# Reading a helical surface: a nanobody against an AcrR family regulator

How does a small binding domain hold on to a surface made mostly of helices? The site in this talk mixes greasy patches with acidic and basic side chains, and a few loop residues offer backbone polar groups. A binder has to cover the grease, match the charges and satisfy the exposed polar groups, all from a few loops.

The target is an AcrR family transcriptional regulator from Novosphingobium, possibly one domain of it. The binder is a nanobody, a single antibody domain with three variable loops, CDR1 to CDR3. Residues are numbered sequentially along each chain, not by an antibody scheme.

Target sequence: MPSFHGDPEHPAAAAKLPEQDRSKASHERMIAATRQLIAHHGSDDFTLKDVALAGKVSVGSIYLRYPSKDRLIRTVLSLELDRIAAEEEQMIRNVLNKAFNLAEAVALYIEGYGHLLAANALILRTAMNRAEHDRELSDIGKAQAEHSVAAAMQIFLAFPEEIGGPRKRAKADVAFRLIFAALAREFGLGATRDSARWIDWAAFRKELALACLAYLQHAP

Starting nanobody: DVQLVESGGGLVQPGGSLRLSCAASGRLFRKLPMGWFRQAPGKAREFVVAILPGGDTYDAVSLEGRFTISRDNAKNTVYLQINSLRPEDTAVYYCASFLLLGWSPDRIRIKGAYWGQGTLVTVSS

Predicted complex (target, then binder):
Amino acid sequence: MPSFHGDPEHPAAAAKLPEQDRSKASHERMIAATRQLIAHHGSDDFTLKDVALAGKVSVGSIYLRYPSKDRLIRTVLSLELDRIAAEEEQMIRNVLNKAFNLAEAVALYIEGYGHLLAANALILRTAMNRAEHDRELSDIGKAQAEHSVAAAMQIFLAFPEEIGGPRKRAKADVAFRLIFAALAREFGLGATRDSARWIDWAAFRKELALACLAYLQHAP
Amino acid sequence: DVQLVESGGGLVQPGGSLRLSCAASGRLFRKLPMGWFRQAPGKAREFVVAILPGGDTYDAVSLEGRFTISRDNAKNTVYLQINSLRPEDTAVYYCASFLLLGWSPDRIRIKGAYWGQGTLVTVSS
Repeated sequence: MPSFHGDPEHPAAAAKLPEQDRSKASHERMIAATRQLIAHHGSDDFTLKDVALAGKVSVGSIYLRYPSKDRLIRTVLSLELDRIAAEEEQMIRNVLNKAFNLAEAVALYIEGYGHLLAANALILRTAMNRAEHDRELSDIGKAQAEHSVAAAMQIFLAFPEEIGGPRKRAKADVAFRLIFAALAREFGLGATRDSARWIDWAAFRKELALACLAYLQHAP
Repeated sequence: DVQLVESGGGLVQPGGSLRLSCAASGRLFRKLPMGWFRQAPGKAREFVVAILPGGDTYDAVSLEGRFTISRDNAKNTVYLQINSLRPEDTAVYYCASFLLLGWSPDRIRIKGAYWGQGTLVTVSS
């Protein structure tokens, strides 16, 4: 019975009255409504009344479970970060399954990670902004970032004979940092909306892959 | 996907040696860290040793180097050589394939592990 399995724990279902099932369904609607509002706004700029309306629940029922808007949002963002981490794990496994060499691994990783970030950009931006003054969320975000670094490094280090020189782990770390910085700018920092660009998104990803591969293969 | 099948467990005398095998399948075998964990009755599963795709190995310091991991890529097999066996080494030994998140002397942080069924090693006193 592994104690460090990465999948979410499924609580043991207790035989409960139908009232508890309806209460669980109401709770799930609160969570889903909050997620949708965050994803739509790219922020927490909405009210519990907005959540109640979208989730077809009462504001009172929200307060029975969550003493504040901040607590509800923290819970929802924590769940979303867990879901994103699970999707990242699956993306990493798909990259490793498909790639036959480092060049393919780098290209497939940039495509998969880029898609993951793009699909979740507004949720991630909201979580990052709130982590500035929410220690619990900040700790969760740091753990997720650590997982992302480790996952990317393991993709590149799956082809160690193709990485030049002796500092393979350091180079893998830097390659991830370059990829993340470039992709994060594209999806969350605003620079791409106001900046002139010579190449489109698809060409950018291709050139990024070539640059990272060249760095990884360089033998100092 | 990775499927893992352990073998080689059994009854051994203190001071003896034993070699466990883990047959792995799938293209991911050579691309992922592999390791051995063990679980004694009534205890949590604990880390024993790991090997990375590049061949670097890491073992739990508390096991005093008595446990050696090796990998044969041609046979898609990972081995655990256990030397100088002690009664406290009695446990179910599990082969695993995983994503490595971090490392410290007697603990390894992993995610997304695939586990074998386990093989029992009993060291009679």

On the target, Leu96, Ala150, Met153, Leu157 and Ala158 supply helical grease, with Phe100 and Phe159 in nearby loops. Glu89, Glu146 and Glu161 are acidic, while Arg93 and Arg169 are basic.

All the structures and binding effects described here are computed estimates, and only experiments could confirm them. Each trial is compared with the parent sequence, the best design so far. A substitution set with a positive predicted effect becomes the new parent; any other is set aside.

## First contacts: CDR1 and CDR3

Trial 1 is K31F/L100M, and the predicted effect is negative. In the parent sequence, the binder's Lys31 sits in CDR1, where its side chain hydrogen-bonds to the target backbone at Leu96 and Ala99 and packs against Leu96 and Ala158. Leu100, in CDR3, uses its own backbone to hydrogen-bond with target Gln154. The variant has no reliably modelled placement, so its new contacts can't be read. Phenylalanine's side chain cannot hydrogen-bond as lysine's does, which may contribute, but the two substitutions are not separated.

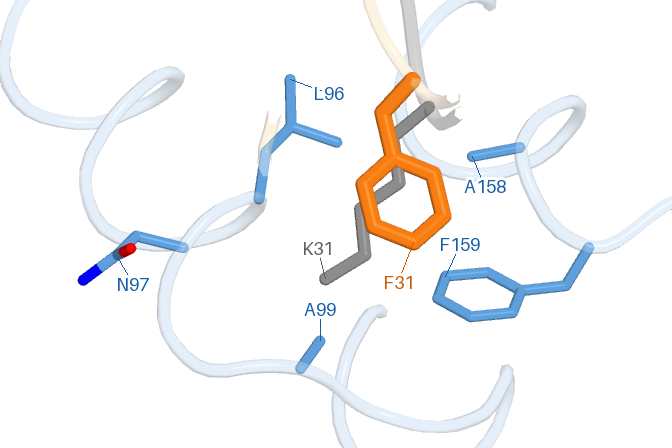
Close-up of K31F, with the old side chain in gray, the new one in orange and target residues Leu96, Asn97, Ala99, Ala158 and Phe159 in blue. Dashes in these pictures mark polar contacts in a single prediction; the text goes by what most predictions agree on, which may be fewer bonds.

Trial 2 is L100D/G112R, again with a negative predicted effect. Both residues lie in CDR3 and both hold the target through their backbones: Leu100 to Gln154, Gly112 to Glu89 and Arg93. The model gives the variant no dependable position. Perhaps a long, charged arginine is hard to fit where glycine has no side chain at all, though the aspartate could equally be to blame.

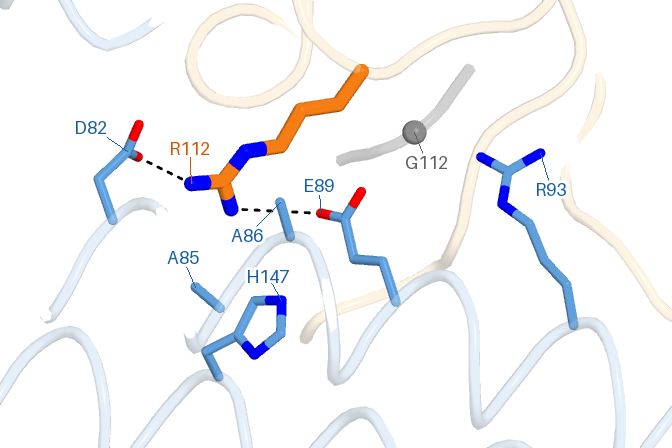
Close-up of G112R, with target residues Asp82, Ala85, Ala86, Glu89, Arg93 and His147.

Trial 3 is R27K/L28R/K111Y, and here too the predicted effect is negative. In the parent sequence, Arg27 of CDR1 hydrogen-bonds to the backbone of target Asn97 and packs on Phe100. Its neighbour Leu28 rests on Leu96 and Asn97, and Lys111 of CDR3 lies against Glu89. What replaces these contacts is unclear, because the modelled placement is uncertain. One possible cost is the loss of lysine's positive charge beside an acidic residue, but three substitutions arrive together and none can be singled out.

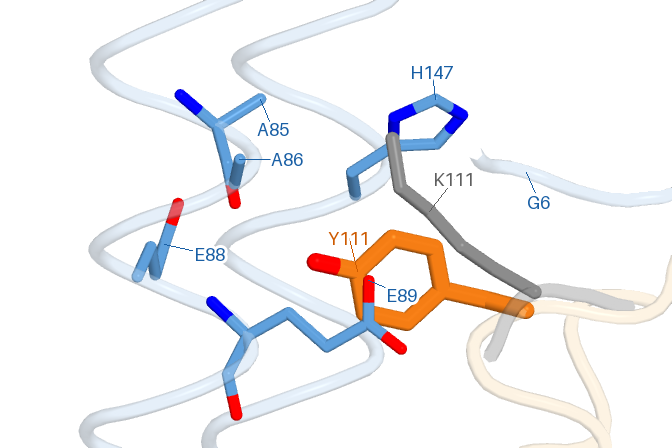
Close-up of K111Y laid onto the earlier design's pose, with target residues Gly6, Ala85, Ala86, Glu88, Glu89 and His147.

## The CDR1 edge and its CDR2 neighbours

Trial 4 is K31R/D56E/Y58F, and the predicted effect is positive. Arg31 gives up lysine's hydrogen bonds to the backbone of Leu96 and Ala99 and packs instead on Ala158 and Phe159. In CDR2, Asp56 has no steady contact with the target, whereas Glu56 forms a salt bridge with Arg169. Position 58 goes from no steady contact to a light brush against that same arginine. Glutamate's extra length plausibly helps it reach Arg169, but the gain belongs to the set as a whole. This triple variant becomes the parent sequence.

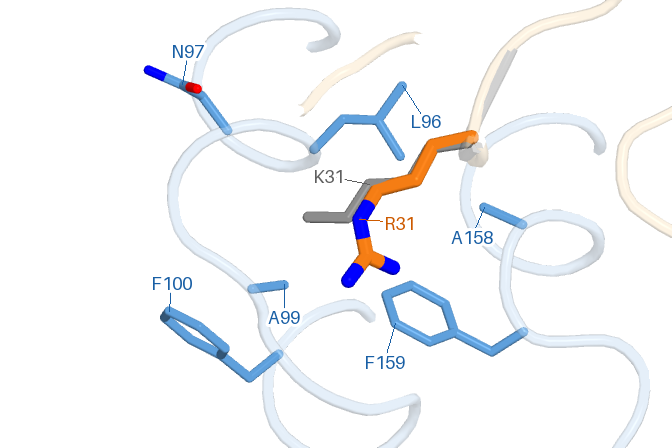
Close-up of K31R, with target residues Leu96, Asn97, Ala99, Phe100, Ala158 and Phe159.

Trial 5 is R31Y alone, and the predicted effect is strongly negative. The arginine being replaced packs on target Ala158 and Phe159. Tyrosine might look like a fair exchange beside a phenylalanine, yet the model cannot place the variant with confidence. Tyrosine is bulky but carries no positive charge, so the inference is that bulk alone does not stand in for arginine here.

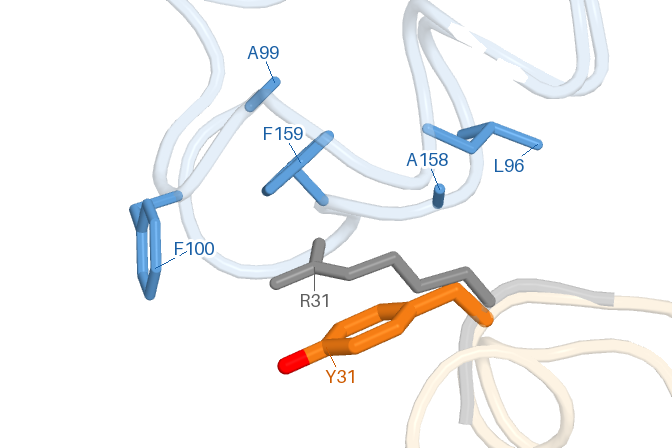
Close-up of R31Y laid onto the earlier design's pose, with target residues Leu96, Ala99, Phe100, Ala158 and Phe159.

Trial 6 is R31S, at the same position, and the predicted effect is once more strongly negative. Serine is small and uncharged, and it probably cannot cover Ala158 and Phe159 as arginine does. Its actual surroundings remain unknown, since this variant has no trustworthy pose either.

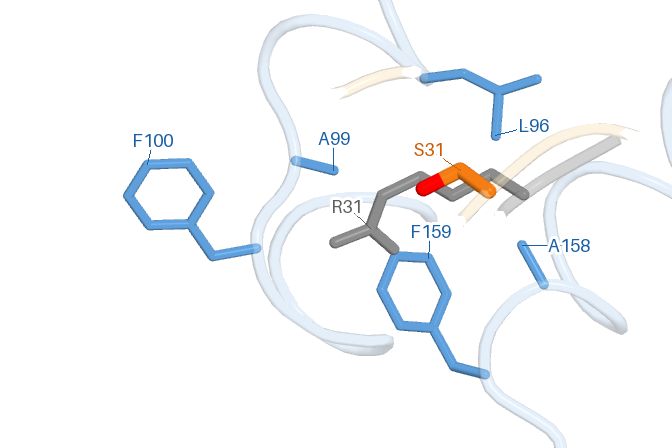
Close-up of R31S, with target residues Leu96, Ala99, Phe100, Ala158 and Phe159.

Trial 7 is L32Y, one step along CDR1, and the predicted effect is positive. Leu32 packs on target Leu96. Tyr32 keeps that packing and adds a hydrogen bond to Asn97. Nearby, the binder's Arg30 takes over side-chain hydrogen bonds to the backbone of Asn97 and Ala99, while Arg27 loses its own bonds there and its packing on Phe100. Because this is a single substitution, the gain can be assigned to it. A likely reason is that tyrosine serves a greasy neighbour and a polar one at once. Tyr32 joins the parent sequence.

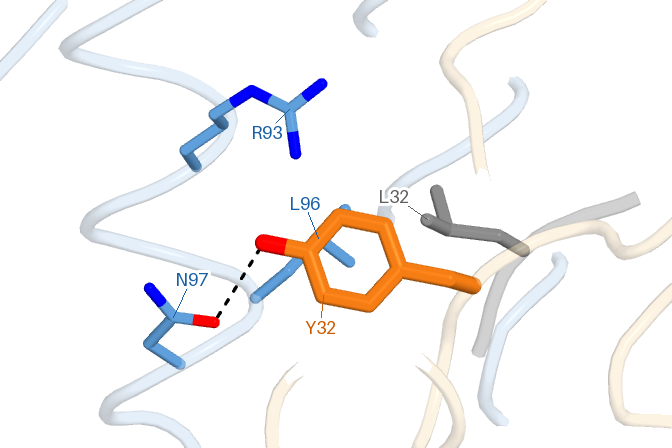
Close-up of L32Y, with target residues Arg93, Leu96 and Asn97.

Trial 8 is R31K/Y32L/L101I, which returns positions 31 and 32 to their starting residues, and the predicted effect is negative. In the parent sequence, Arg31 now hydrogen-bonds to the backbone of Ala158, packs on Ala158 and Phe159, and forms a salt bridge with Glu161. Lys31 swaps all of that for hydrogen bonds to the backbone of Leu96 and Ala99. Leu32 only grazes Leu96 and loses the bond to Asn97, while Ile101 in CDR3 still packs on His147. The pose shifts, and Arg30 loses its backbone bonds. The lost polar contacts in CDR1 may explain the result, though the three substitutions remain entangled.

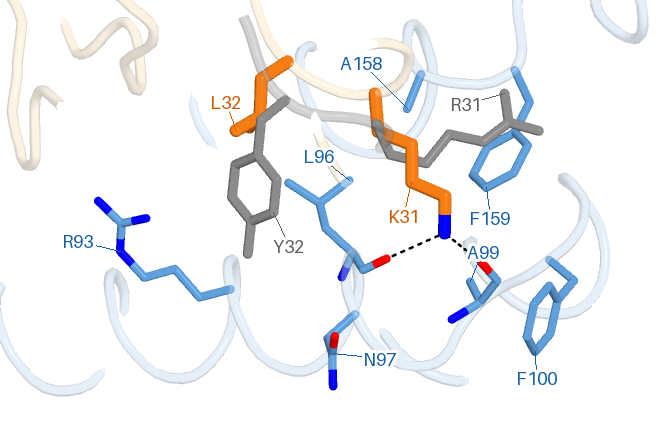
Close-up of R31K and Y32L, with target residues Arg93, Leu96, Asn97, Ala99, Phe100, Ala158 and Phe159.

## The aromatic of CDR3 and its surroundings

Trial 9 is W103M, and the predicted effect is strongly negative. Trp103 lies across Ala150, Met153, Gln154 and Leu157, a largely greasy stretch of target helix. Met103 holds no steady contact with the target. The pose shifts as well: Leu28 gains packing on Asn97, and Arg30 loses its hydrogen bonds to the backbone of Asn97 and Ala99. The simplest inference is that methionine offers too little surface to replace the broad aromatic ring system.

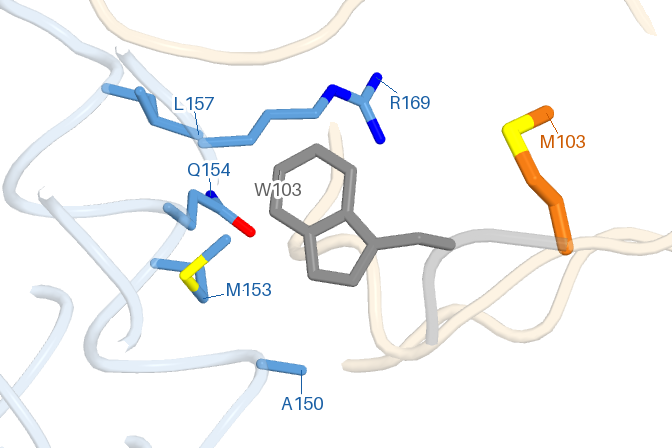
Close-up of W103M, with target residues Ala150, Met153, Gln154, Leu157 and Arg169.

Trial 10 is W103Y/A113D, and the predicted effect is positive. Tyr103 stays on Ala150 and Met153, drops Gln154 and Leu157, and picks up Arg169. Position 113 moves from no steady contact to a salt bridge between Asp113 and target Arg93. With a shift in pose, Arg107 pairs with Glu146 and Lys111 with Glu89, while Arg30 loses its backbone bonds and Pro33 its packing on Gln154. The added charge pairs may outweigh those losses, but the share of each substitution is unknown. The double variant becomes the parent sequence.

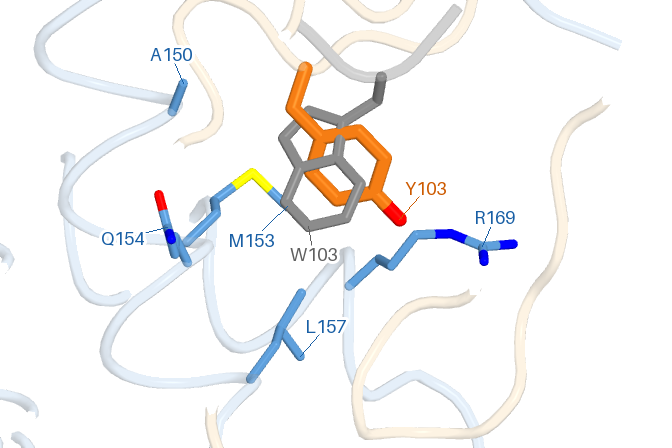
Close-up of W103Y, with target residues Ala150, Met153, Gln154, Leu157 and Arg169.

Trial 11 is P105E/D113Q, and the predicted effect is neutral. Position 105 has no steady contact before or after. Gln113, being uncharged, cannot keep the salt bridge with Arg93 and merely skims it, and Leu99 loses its packing on Glu89. The contacts alone do not explain why these losses cost so little. The parent sequence stays as it is.

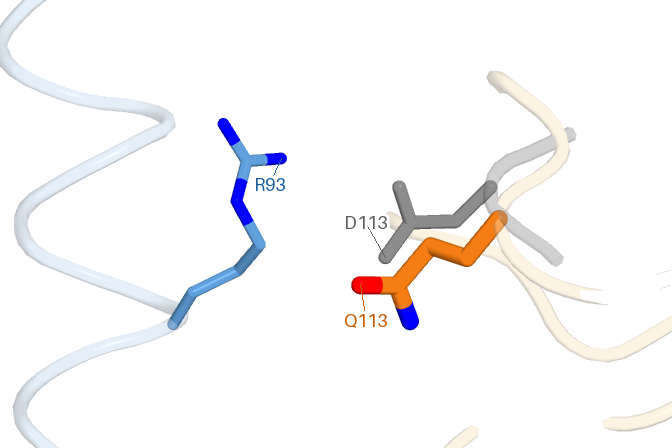
Close-up of D113Q, with target residue Arg93.

Trial 12 is L100F, and the predicted effect is strongly negative. Leu100 packs on target Gln154 and hydrogen-bonds to it through its backbone. Phe100 keeps the backbone bond but packs on Ala150 instead, and the neighbouring Leu101 loses its contact with His147. Phenylalanine's larger ring probably disturbs a closely fitted part of the loop.

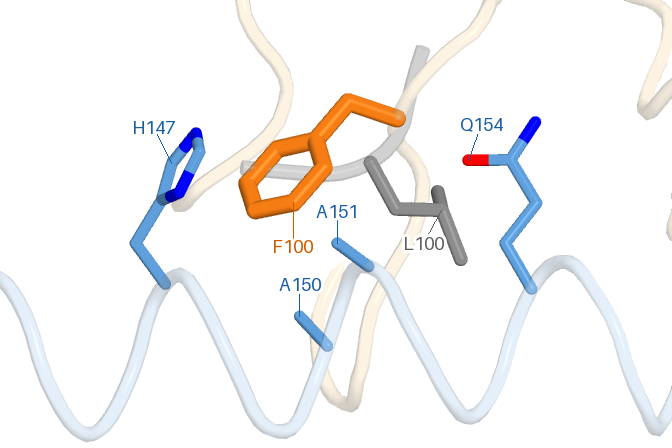
Close-up of L100F, with target residues His147, Ala150, Ala151 and Gln154.

## Both loops revisited

Trial 13 is R31Y/I108Y, and the predicted effect is strongly negative. Arg31 has a backbone hydrogen bond at Ala158, packing on Ala158 and Phe159, and a salt bridge with Glu161 to lose; Ile108 has no steady contact. The variant's pose is too uncertain to interpret. Uncharged tyrosine cannot replace the salt bridge, and R31Y alone has already fared badly on an earlier parent, but any contribution from I108Y stays unresolved.

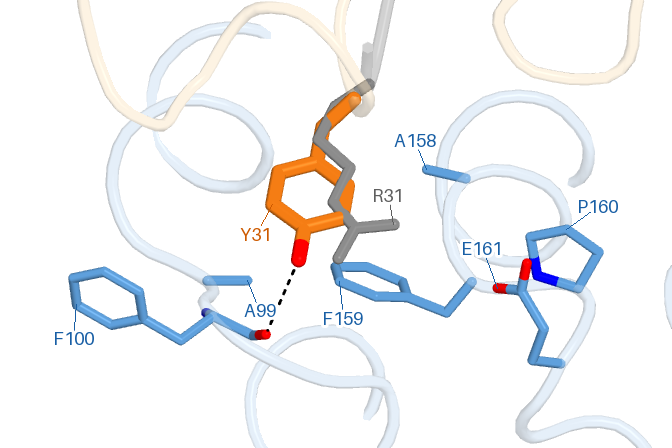
Close-up of R31Y, with target residues Ala99, Phe100, Ala158, Phe159, Pro160 and Glu161.

Trial 14 is R31K/F58L/K111Y, and the predicted effect is strongly negative. Arg31 holds the contacts just described, Phe58 has no steady partner, and Lys111 forms a salt bridge with Glu89. No dependable placement emerges for the triple variant. Tyrosine at 111 cannot maintain that salt bridge, which is a reasonable suspicion rather than a verdict, since all three substitutions come together.

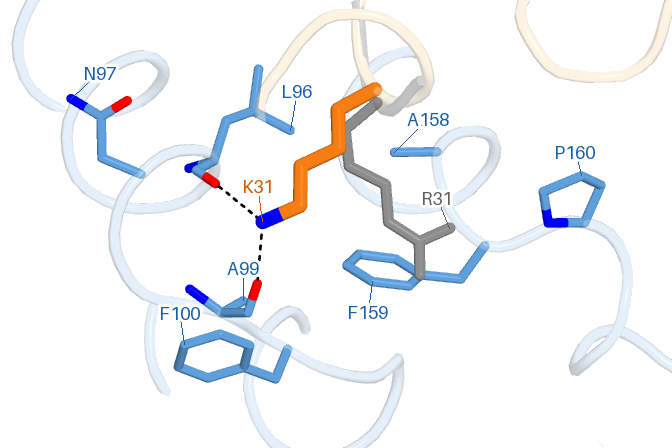
Close-up of R31K, with target residues Leu96, Asn97, Ala99, Phe100, Ala158, Phe159 and Pro160.

Trial 15 is L101K, and the predicted effect is neutral. On paper the contacts improve: Lys101 still packs on His147, and adds a hydrogen bond to it and a salt bridge with Glu89. Elsewhere, Phe98 gains a backbone hydrogen bond to Gln154, and Tyr103 packs on Leu157. Nothing in the contacts says why these additions bring no predicted benefit. The parent sequence is unchanged.

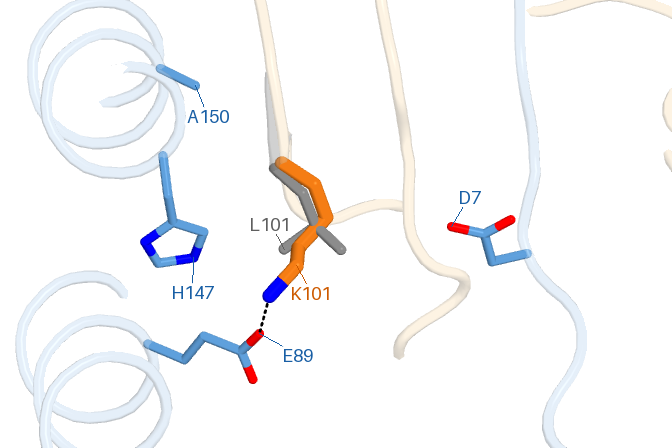
Close-up of L101K, with target residues Asp7, Glu89, His147 and Ala150.

Trial 16 is R107G/D113I, and the predicted effect is positive. Arg107 gives up its salt bridge with Glu146, and Gly107 has no steady contact. Asp113 gives up its salt bridge with Arg93, and Ile113 packs on that arginine instead. Two charge pairs disappear, yet the prediction improves. Perhaps nonpolar packing suits position 113 at least as well as charge, but the contacts do not settle it, and the two substitutions are not separated. This variant is carried forward.

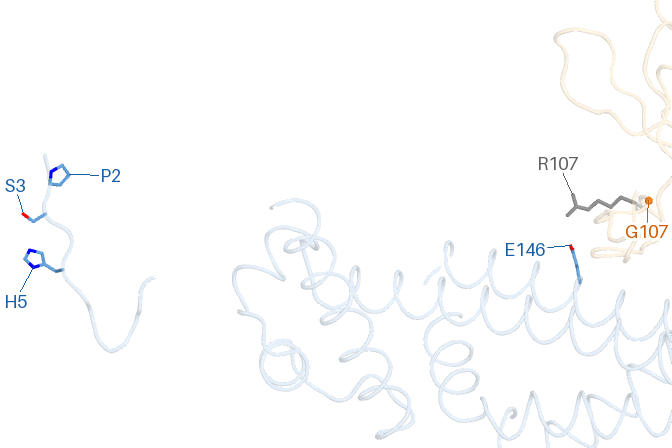
Close-up of R107G, with target residues Pro2, Ser3, His5 and Glu146.

## The assembled interface

The variant from trial 16 is the best design overall, and relative to the starting nanobody its predicted effect is strongly positive. It carries K31R/L32Y/D56E/Y58F/W103Y/R107G/A113I.

Final nanobody: DVQLVESGGGLVQPGGSLRLSCAASGRLFRRYPMGWFRQAPGKAREFVVAILPGGETFDAVSLEGRFTISRDNAKNTVYLQINSLRPEDTAVYYCASFLLLGYSPDGIRIKGIYWGQGTLVTVSS

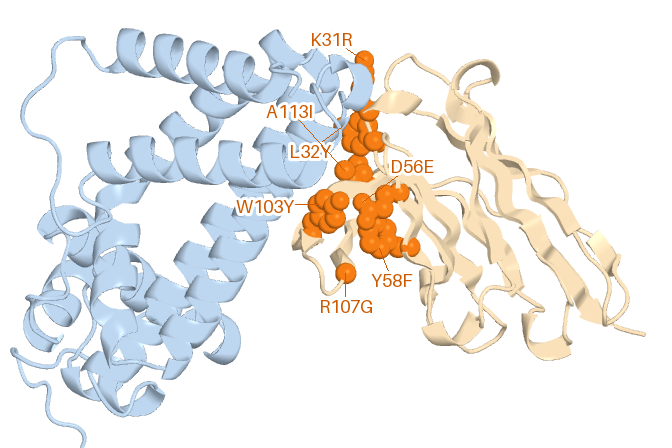
The whole final complex, with the target in pale blue, the binder in pale orange and the side chains that differ from the start as orange spheres.

## What this surface asks of a binder

In CDR1, the predictions favor arginine at 31, where it can pack on Ala158 and Phe159 and pair with Glu161. Tyrosine and serine each fail there alone; phenylalanine and a return to lysine fare poorly only in combinations. Position 32 favors tyrosine, which joins packing on Leu96 to a hydrogen bond with Asn97.

In CDR2, glutamate at 56 is a sensible match for Arg169, although its benefit is never isolated.

In CDR3, position 103 wants a broad aromatic over Ala150 and Met153. Tryptophan and tyrosine both appear in favored designs, while methionine is strongly disfavored. Leucine at 100 is best left alone, since phenylalanine is costly even with the backbone bond to Gln154 intact. Lysine at 111 suits Glu89, and both sets that replace it with tyrosine do worse, though always with other substitutions present. Position 113 is more tolerant: aspartate and isoleucine each arrive in improved sets, and glutamine in a neutral one.

The broader caution is against counting contacts. Extra polar bonds at 101 bring no predicted gain, and the final step improves while losing two salt bridges. The predictions favor the right shape and charge at a few key positions over the largest number of interactions.